# Designing a minibinder against a Natronorubrum tibetense protein

A tryptophan, with its broad indole ring, is the most distinctive residue of a mainly helical site on the capsular polysaccharide biosynthesis protein-like protein of Natronorubrum tibetense. The binder is a 73-residue minibinder. All structures and outcomes described here come from computer prediction, not from experiment.

Target sequence, possibly a single domain: MRRRESLQTYREHQRSDDLTYKDASANAYSWLRDQAIRNLDCDRSFSSKVLISREDAHGRRIQNKDAVLQLLEPLGFQELVLSELSFQEQVKSFSGAEIIISPHGAGLINTIFAPDNCKVIELFPEWVKPTFFILSNTLGHQYGYIECDQTRRDLIVDIDELNRMLENMDII

Starting binder: QSEMFKALVELFRNSNLTPEEAKNFAKFLLLVAKFEEDGSEEAIKLLEEYLKSDDHDKEAAFRVLEKALRKFQ

This is the structural model for those sequences.
Amino acid sequence: MRRRESLQTYREHQRSDDLTYKDASANAYSWLRDQAIRNLDCDRSFSSKVLISREDAHGRRIQNKDAVLQLLEPLGFQELVLSELSFQEQVKSFSGAEIIISPHGAGLINTIFAPDNCKVIELFPEWVKPTFFILSNTLGHQYGYIECDQTRRDLIVDIDELNRMLENMDII
Amino acid sequence: QSEMFKALVELFRNSNLTPEEAKNFAKFLLLVAKFEEDGSEEAIKLLEEYLKSDDHDKEAAFRVLEKALRKFQ
Repeated sequence: MRRRESLQTYREHQRSDDLTYKDASANAYSWLRDQAIRNLDCDRSFSSKVLISREDAHGRRIQNKDAVLQLLEPLGFQELVLSELSFQEQVKSFSGAEIIISPHGAGLINTIFAPDNCKVIELFPEWVKPTFFILSNTLGHQYGYIECDQTRRDLIVDIDELNRMLENMDII
Repeated sequence: QSEMFKALVELFRNSNLTPEEAKNFAKFLLLVAKFEEDGSEEAIKLLEEYLKSDDHDKEAAFRVLEKALRKFQ
């Protein structure tokens, strides 16, 4: 049975006190994004479709990254390793991002720089956390997630499930 | 690393936020501090104390953020 999660379904499984987790307001995020973009001084060009690979991390790397890239690169996705980017480059790359795919992790904080209606796909190991679902809802982003198989500390992405998620979110 | 946290604090310095906006920005910085590094416990503590206080104007937030930044040096 394929598991398909939407923002509505995710919120329906949470208790009301869990849903009162208070991050910054949409106004504060909009202010922060505007300041970062106004001060942007970066000549690099980046794709509007981003895969955050976490190659620089100790865990939640993508074990089958080559298979994931075989699906994503023909669609125009660019792999980013955030430790290789300056802050200016992170702002620049995410400010033009229409689609972001990432394992759960601090890299998803960069979605604050992404435009409205950005599509976010979060890749989880055999557990989930609501942090970036809540952030995406606040930012007006479309959100989906995939629970991946885990080997040691890394993820194995089901390519068929990823492809179906891309279809469901009107990316392909 | 704490580069995202430091960069965000520097952007805050050049802003004019209402007290409500400053409080919500501090909540975001708390999220960043919890994810960015081990050893950010002092920044987390300072931000939590600020959020519990009655004083959320920009000067109060700035004092908290300056103290938090010194802990990263």

Each variant is built on the best design so far, called the reference, and compared with it. Mutations are always in the binder. The first reference is the starting design, which has no reliably predicted placement on the target.

## Variant 1: Phe28Leu

Phe28Leu leaves the prediction essentially unchanged. Replacing an aromatic ring in helix 2 with a smaller aliphatic group still gives no dependable complex, so there are no contacts to compare. Phe28 stays.

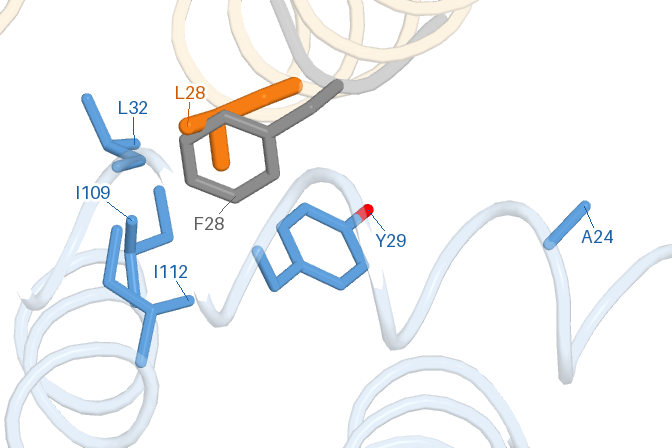
Phe28Leu near target Tyr29, Leu32, Ile109 and Ile112, with the old side chain gray, the new one orange and target residues blue. Throughout, dashed lines are the polar contacts of just the one model drawn; the description keeps to bonds found in a majority of the models.

## Variant 2: Glu36Asn

With Glu36Asn, the design scores level with the reference. Shortening this loop side chain and removing its charge leaves the binder's placement uncertain, and the mutation is dropped.

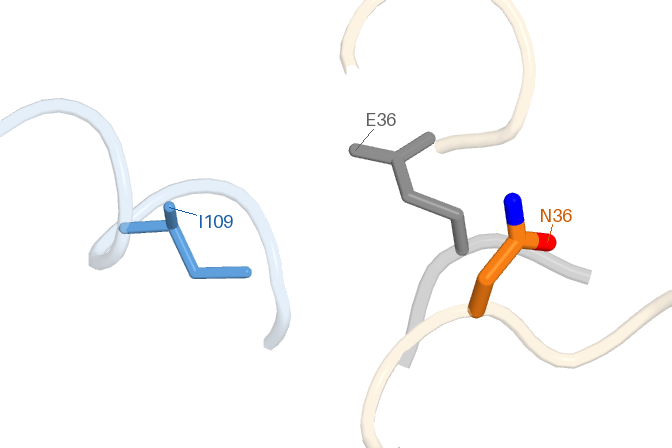
Glu36Asn with target Ile109.

## Variant 3: Ala7Gly

The predicted effect of Ala7Gly is strongly positive. The binder now takes a defined position, with Gly7 in helix 1 grazing target Phe87. Glycine usually costs helix stability, but losing the methyl group may let this helix approach the target's ring more closely. This variant becomes the reference.

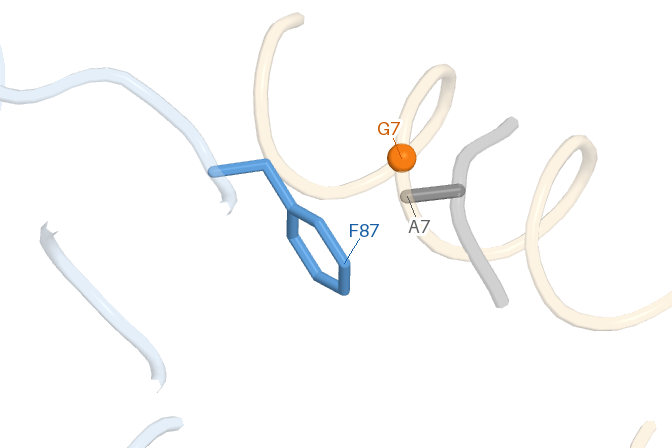
Ala7Gly with target Phe87.

## Variant 4: Leu30Thr, Val32Tyr

Leu30Thr with Val32Tyr underperforms in silico. Position 30 loses its light contact with target Thr20, while Tyr32 meets target Ile109 as valine does. Elsewhere, despite some new contacts, binder Leu11 leaves target Asn39 and binder Phe25 leaves target Trp31. The bulky tyrosine may disturb the fit, but its effect cannot be separated from that of Thr30. Neither is kept.

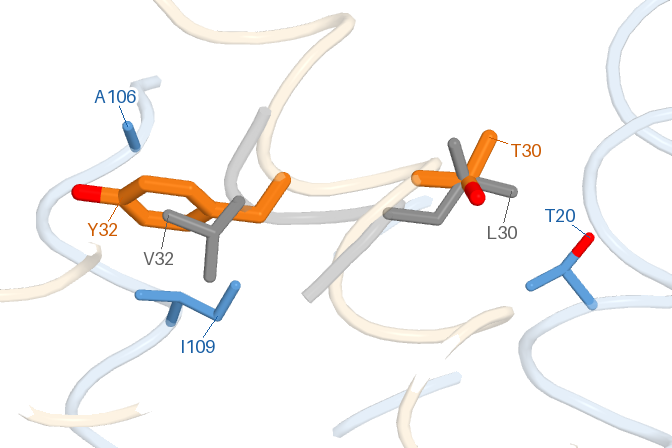
Val32Tyr and Leu30Thr with target Thr20, Ala106 and Ile109.

## Variant 5: Phe35Glu, Phe62Tyr

Phe35Glu and Phe62Tyr together are computed to be favorable. Glu35, in helix 2, gives up the ring's contacts with target His104, Gly105 and Ile109, but stays against Ala106 and Phe132 and adds a hydrogen bond to Thr131. Binder Glu37 also gains a salt bridge to target Arg54. This edge of the site appears to accept polar groups, although Tyr62, away from the interface, could contribute through the fold. Both mutations enter the reference.

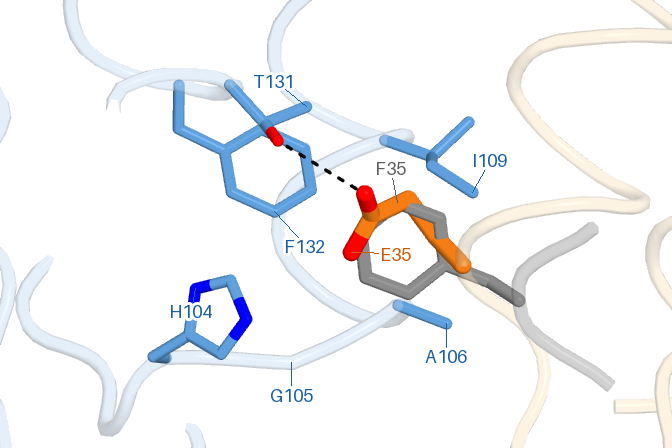
Phe35Glu with target His104, Gly105, Ala106, Ile109, Thr131 and Phe132.

## Variant 6: Glu21Trp, Leu31Arg, Glu35Leu

Glu21Trp, Leu31Arg and Glu35Leu score far below the reference, and the complex is no longer reliably predicted. In the reference, Glu21 lies against target Trp31, Leu31 brushes target Thr131 and Leu135, and Glu35 hydrogen-bonds to Thr131. The variant removes that bonding group and puts a charge beside a nonpolar surface. Either could be costly, as could the bulk added at position 21. All are discarded.

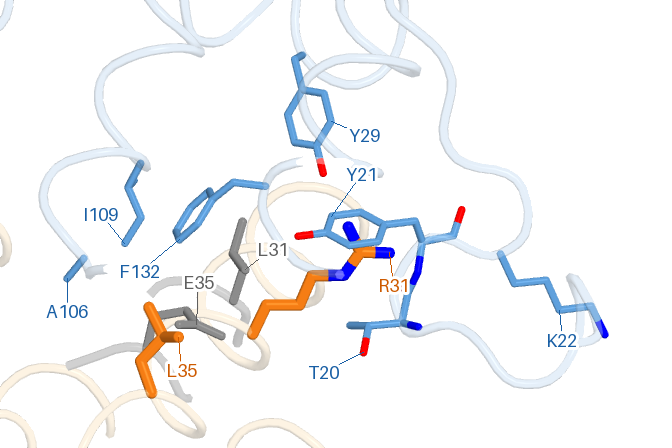
Glu35Leu and Leu31Arg laid onto the reference's pose, near target Tyr21, Tyr29, Ile109 and Phe132.

## Variant 7: Glu3Ile, Met4Leu, Lys34Glu

The combination of Glu3Ile, Met4Leu and Lys34Glu outperforms the reference in silico. Where Glu3 only skims the surface, Ile3 rests against target Ser83, Ser86 and Phe87. Leu4 keeps methionine's contacts with target Phe87 and Phe113 and adds Ile109. Glu34 forms a salt bridge to target Lys22, which Lys34 could not. Closer nonpolar packing and charge pairing plausibly outweigh losses elsewhere, including binder Phe28's contacts with target Ile109 and Ile112. The set is carried forward.

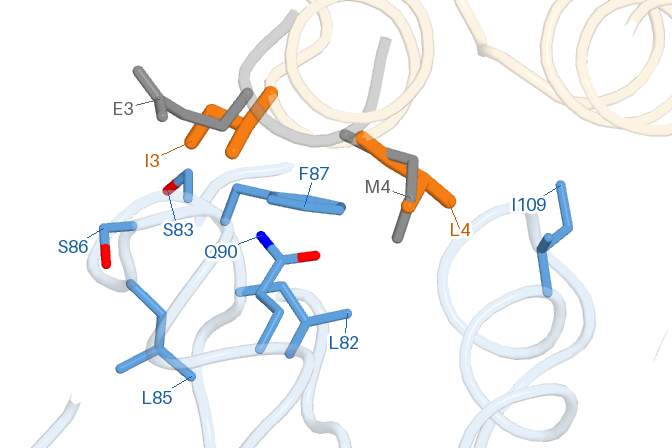
Met4Leu and Glu3Ile with target Ser83, Ser86, Phe87 and Ile109.

## Variant 8: Ile3Val, Glu21Tyr, Leu51Tyr

For Ile3Val, Glu21Tyr and Leu51Tyr, the predicted effect is negative. The shorter Val3 no longer reaches target Ser83. Tyr21 touches target Ala28 and Trp31 but lacks glutamate's hydrogen bond to the latter. Position 51, in helix 3, trades packing against target Tyr21 for a glancing contact with Asp18. The whole binder also shifts, so the cause is hard to localize. The reference stands.

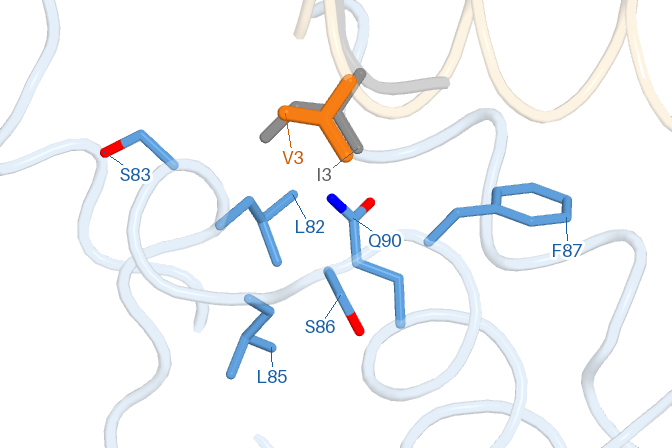
Ile3Val with target Ser83, Ser86 and Phe87.

## Variant 9: Leu17Ala, Leu31Phe, Asp57Glu

Leu17Ala, Leu31Phe and Asp57Glu score above the reference. Leu31 reaches only target Ile109, whereas Phe31 spreads across Tyr21, Ile109, Thr131, Phe132 and Leu135, a largely nonpolar patch suited to an aromatic ring. Binder Phe28 also regains target Ile109 and Ile112. Ala17 preserves the contact with target Trp31, and Glu57 stays off the interface. Phe31 is the likeliest contributor, though it is not tested alone. This is the new reference.

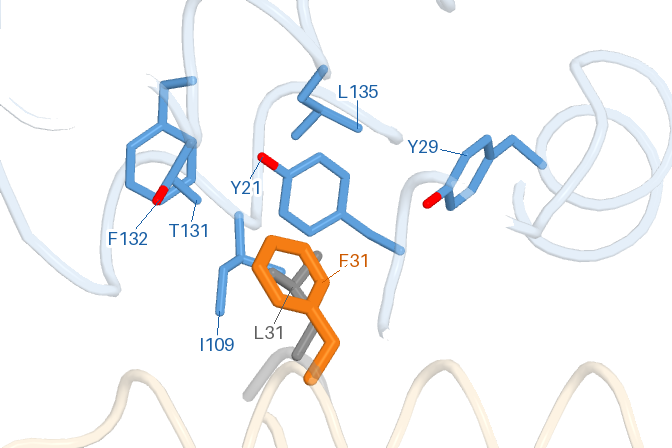
Leu31Phe with target Tyr21, Ile109, Thr131, Phe132 and Leu135.

## Variant 10: Ile3Lys, Leu29Met, Glu35Gln

The computed effect of Ile3Lys, Leu29Met and Glu35Gln is neutral. Lys3 replaces isoleucine's packing with hydrogen bonds to the target backbone at Ser83 and Leu85, which may be an even exchange. Met29 does not engage the target. Gln35 touches target Ala106 and Ile109 just as Glu35 now does, suggesting that the charge there is dispensable. The reference is retained.

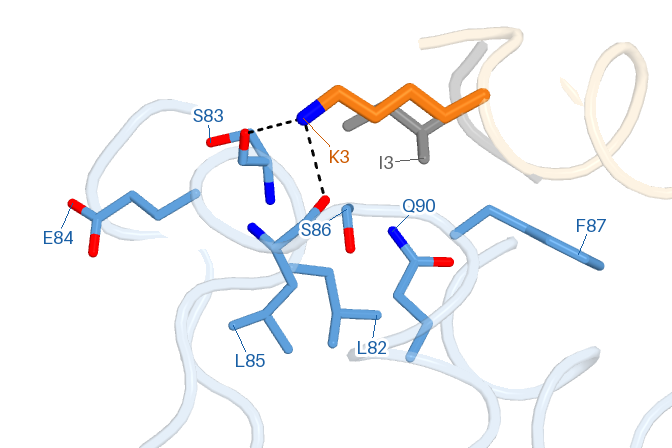
Ile3Lys with target Ser83, Leu85, Ser86 and Phe87.

## Variant 11: Leu11Met, Phe31Tyr, Glu48Asp

Leu11Met, Phe31Tyr and Glu48Asp are computed to be highly unfavorable. Tyr31 hydrogen-bonds to the backbone of target Thr131, but phenylalanine's broad packing disappears and the binder moves. Met11 exchanges target Asn39 for Leu32, while Asp48 makes no lasting contact. One reading is that satisfying the added hydroxyl draws the ring off its nonpolar patch: a new hydrogen bond need not be a net gain. None is adopted.

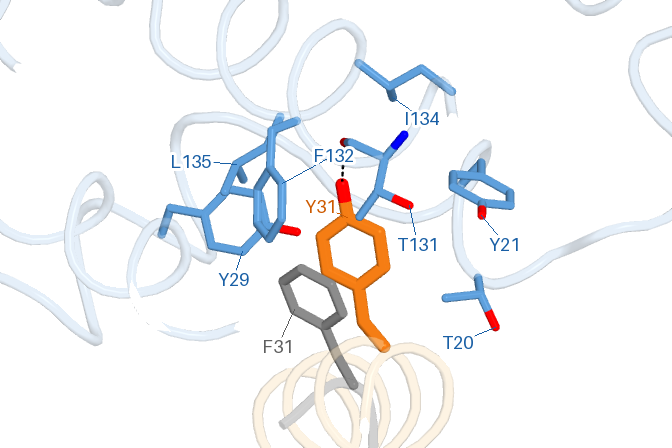
Phe31Tyr with target Tyr21, Thr131, Phe132 and Leu135.

## Variant 12: Ile3Ala, Leu4Phe, Leu11His

With Ile3Ala, Leu4Phe and Leu11His, the design underperforms by a wide margin in silico. Ala3 loses hold of the target, and His11 exchanges target Asn39 for Phe87. Phe4 keeps leucine's partners and adds target Gln90 and Asn110, but the binder shifts, and its Phe31 and Glu35 both leave target Ile109. The larger ring may wedge the surfaces apart. The variant is set aside.

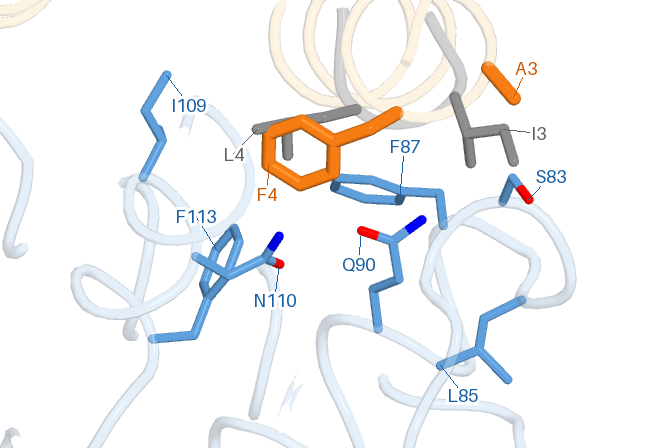
Leu4Phe and Ile3Ala with target Ser83, Phe87, Gln90, Ile109, Asn110 and Phe113.

## Variant 13: Leu4Phe, Ala17Gly, Glu21Gln

The predicted effect of Leu4Phe, Ala17Gly and Glu21Gln is sharply negative. Phe4 again reaches target Asn110, while its neighbor Ile3 loses target Ser83. Contact with target Trp31 also thins: Gly17 only grazes it, Gln21 lacks the hydrogen bond, and binder Phe25 lets go. Crowding at position 4 and loosening around the indole are both plausible causes. The reference is unchanged.

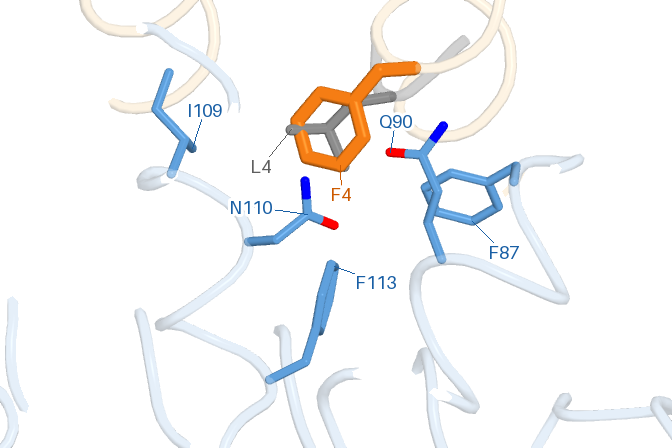
Leu4Phe with target Phe87, Ile109, Asn110 and Phe113.

## Variant 14: Leu4Ala, Ala17Glu, Phe25Tyr

Leu4Ala, Ala17Glu and Phe25Tyr score far below the reference, with no trustworthy placement of the binder. Alanine is probably too small to span target Phe87, Ile109 and Phe113 as Leu4 does. The other mutations add polar groups where Ala17 meets target Trp31 and Phe25 meets target Trp31 and Leu32. Any of these could contribute, and none is kept.

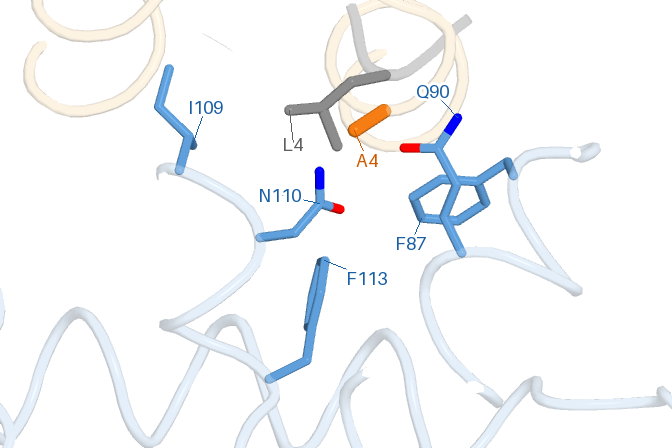
Leu4Ala with target Phe87, Ile109 and Phe113.

## Variant 15: Gly7Asp, Glu34Tyr, Glu48Asn

Gly7Asp, Glu34Tyr and Glu48Asn together are computed to be strongly unfavorable. Asp7 presses against target Phe87, while binder Ile3 and Leu8 both lose that ring. Position 34 gives up a faint contact with target Thr20, and Asn48 stays clear of the target. As with the original alanine, a side chain at position 7 seems to obstruct the approach of helix 1. The variant is dropped.

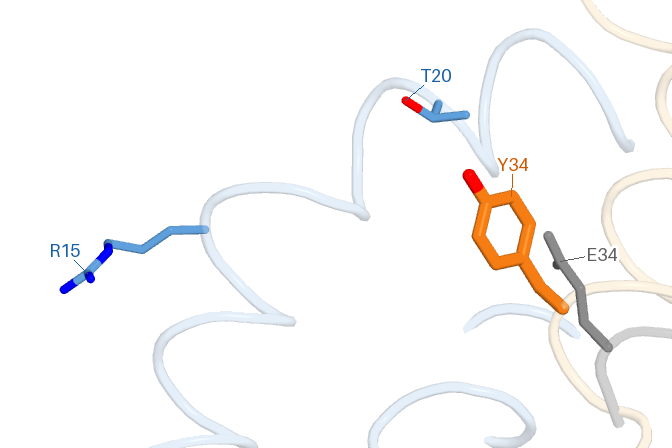
Glu34Tyr with target Arg15 and Thr20.

## Variant 16: Glu48Phe

Glu48Phe neither outperforms nor underperforms appreciably in silico. Glu48, in helix 3, has no persistent target partner, whereas the new ring reaches target Leu19. A nonpolar contact at the periphery apparently adds little, and Glu48 remains.

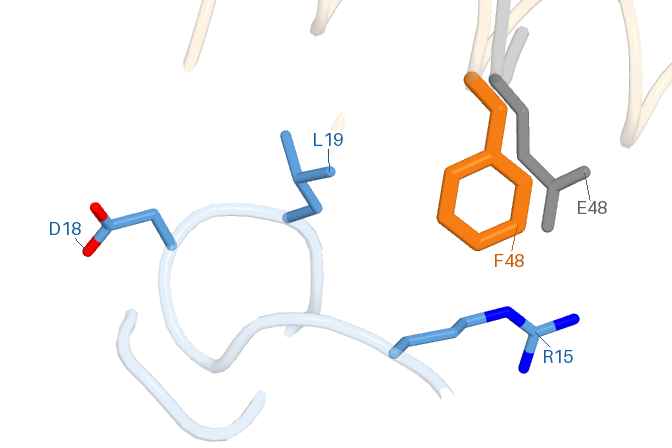
Glu48Phe with target Arg15, Asp18 and Leu19.

## Variant 17: Ile3Tyr

Ile3Tyr scores below the reference. Tyrosine keeps the contact with target Ser83 but loses Ser86 and Phe87, and binder Glu36 leaves target Ala106. This single mutation suggests that a large, rigid ring fits here less well than a branched aliphatic group. Ile3 is retained.

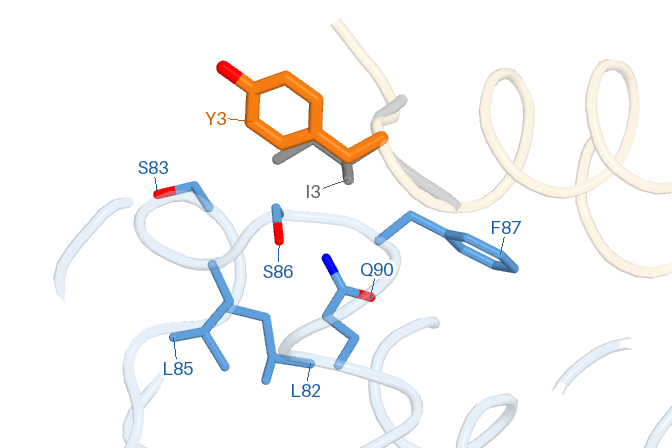
Ile3Tyr with target Ser83, Ser86 and Phe87.

## Variant 18: Asp38Ser, Ser40Thr

The predicted effect of Asp38Ser with Ser40Thr is positive. Neither loop position holds a target contact before or after, and the binder loses both Glu35's contact with target Ala106 and Glu37's salt bridge to target Arg60. The contacts do not explain the gain, which might arise within the loop itself. Both mutations are kept.

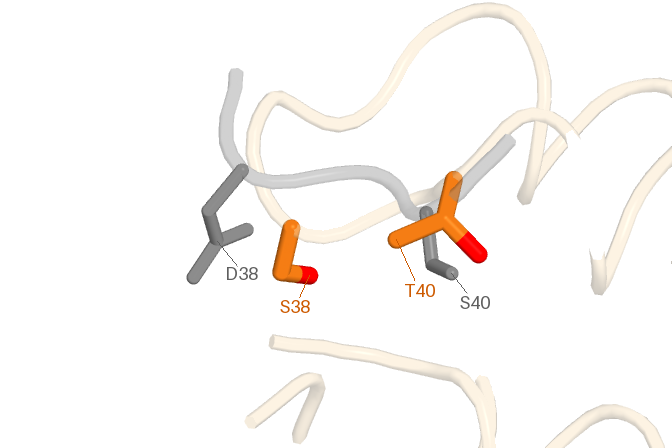
Asp38Ser and Ser40Thr, with no target residue close enough to be drawn.

## The final design

Variant 18 is the best design overall, scoring far above the start with a confidently predicted interface. It carries Glu3Ile, Met4Leu, Ala7Gly, Leu17Ala, Leu31Phe, Lys34Glu, Phe35Glu, Asp38Ser, Ser40Thr, Asp57Glu and Phe62Tyr.

Final binder: QSILFKGLVELFRNSNATPEEAKNFAKFLLFVAEEEESGTEEAIKLLEEYLKSDDHEKEAAYRVLEKALRKFQ

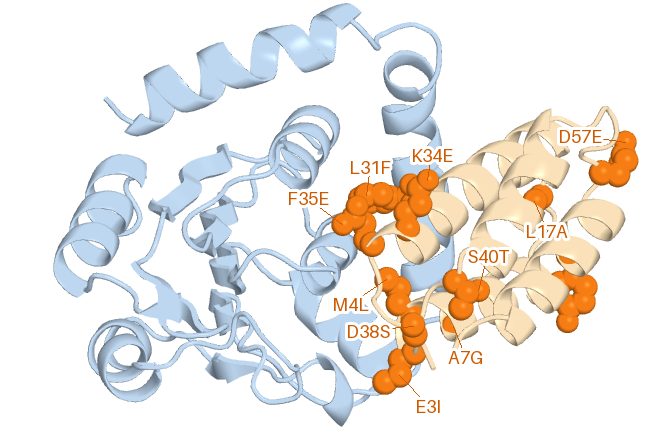
The final complex, with the target pale blue, the binder pale orange and side chains that differ from the start as orange spheres.

## What this target wants from a binder

The predictions favor a largely nonpolar interface carried by helices 1 and 2. Around target Phe87, they favor glycine at binder position 7, medium-sized leucines at 4 and 8, and isoleucine at 3, where lysine also appears tolerated. Binder Leu11 covers target Gln35, Ala36 and Asn39.

Target Trp31 is met by binder Ser15, Ala17 and Phe25, with Glu21 supplying a hydrogen bond. Target Ile109 gathers binder Leu4, Phe28, Phe31, Val32 and Glu35. Phenylalanine is favored at position 31, where it also covers target Thr131, Phe132 and Leu135, while position 35 accepts glutamate or glutamine.

The predictions argue against a side chain at position 7 and tyrosine at position 3. Less certainly, since these mutations come in groups, they disfavor phenylalanine or alanine at 4, arginine or tyrosine at 31, bulk at 32, and replacing Glu21. Extra contacts bring no computed benefit by themselves, especially when they displace the packing around target Phe87, Trp31 and Ile109.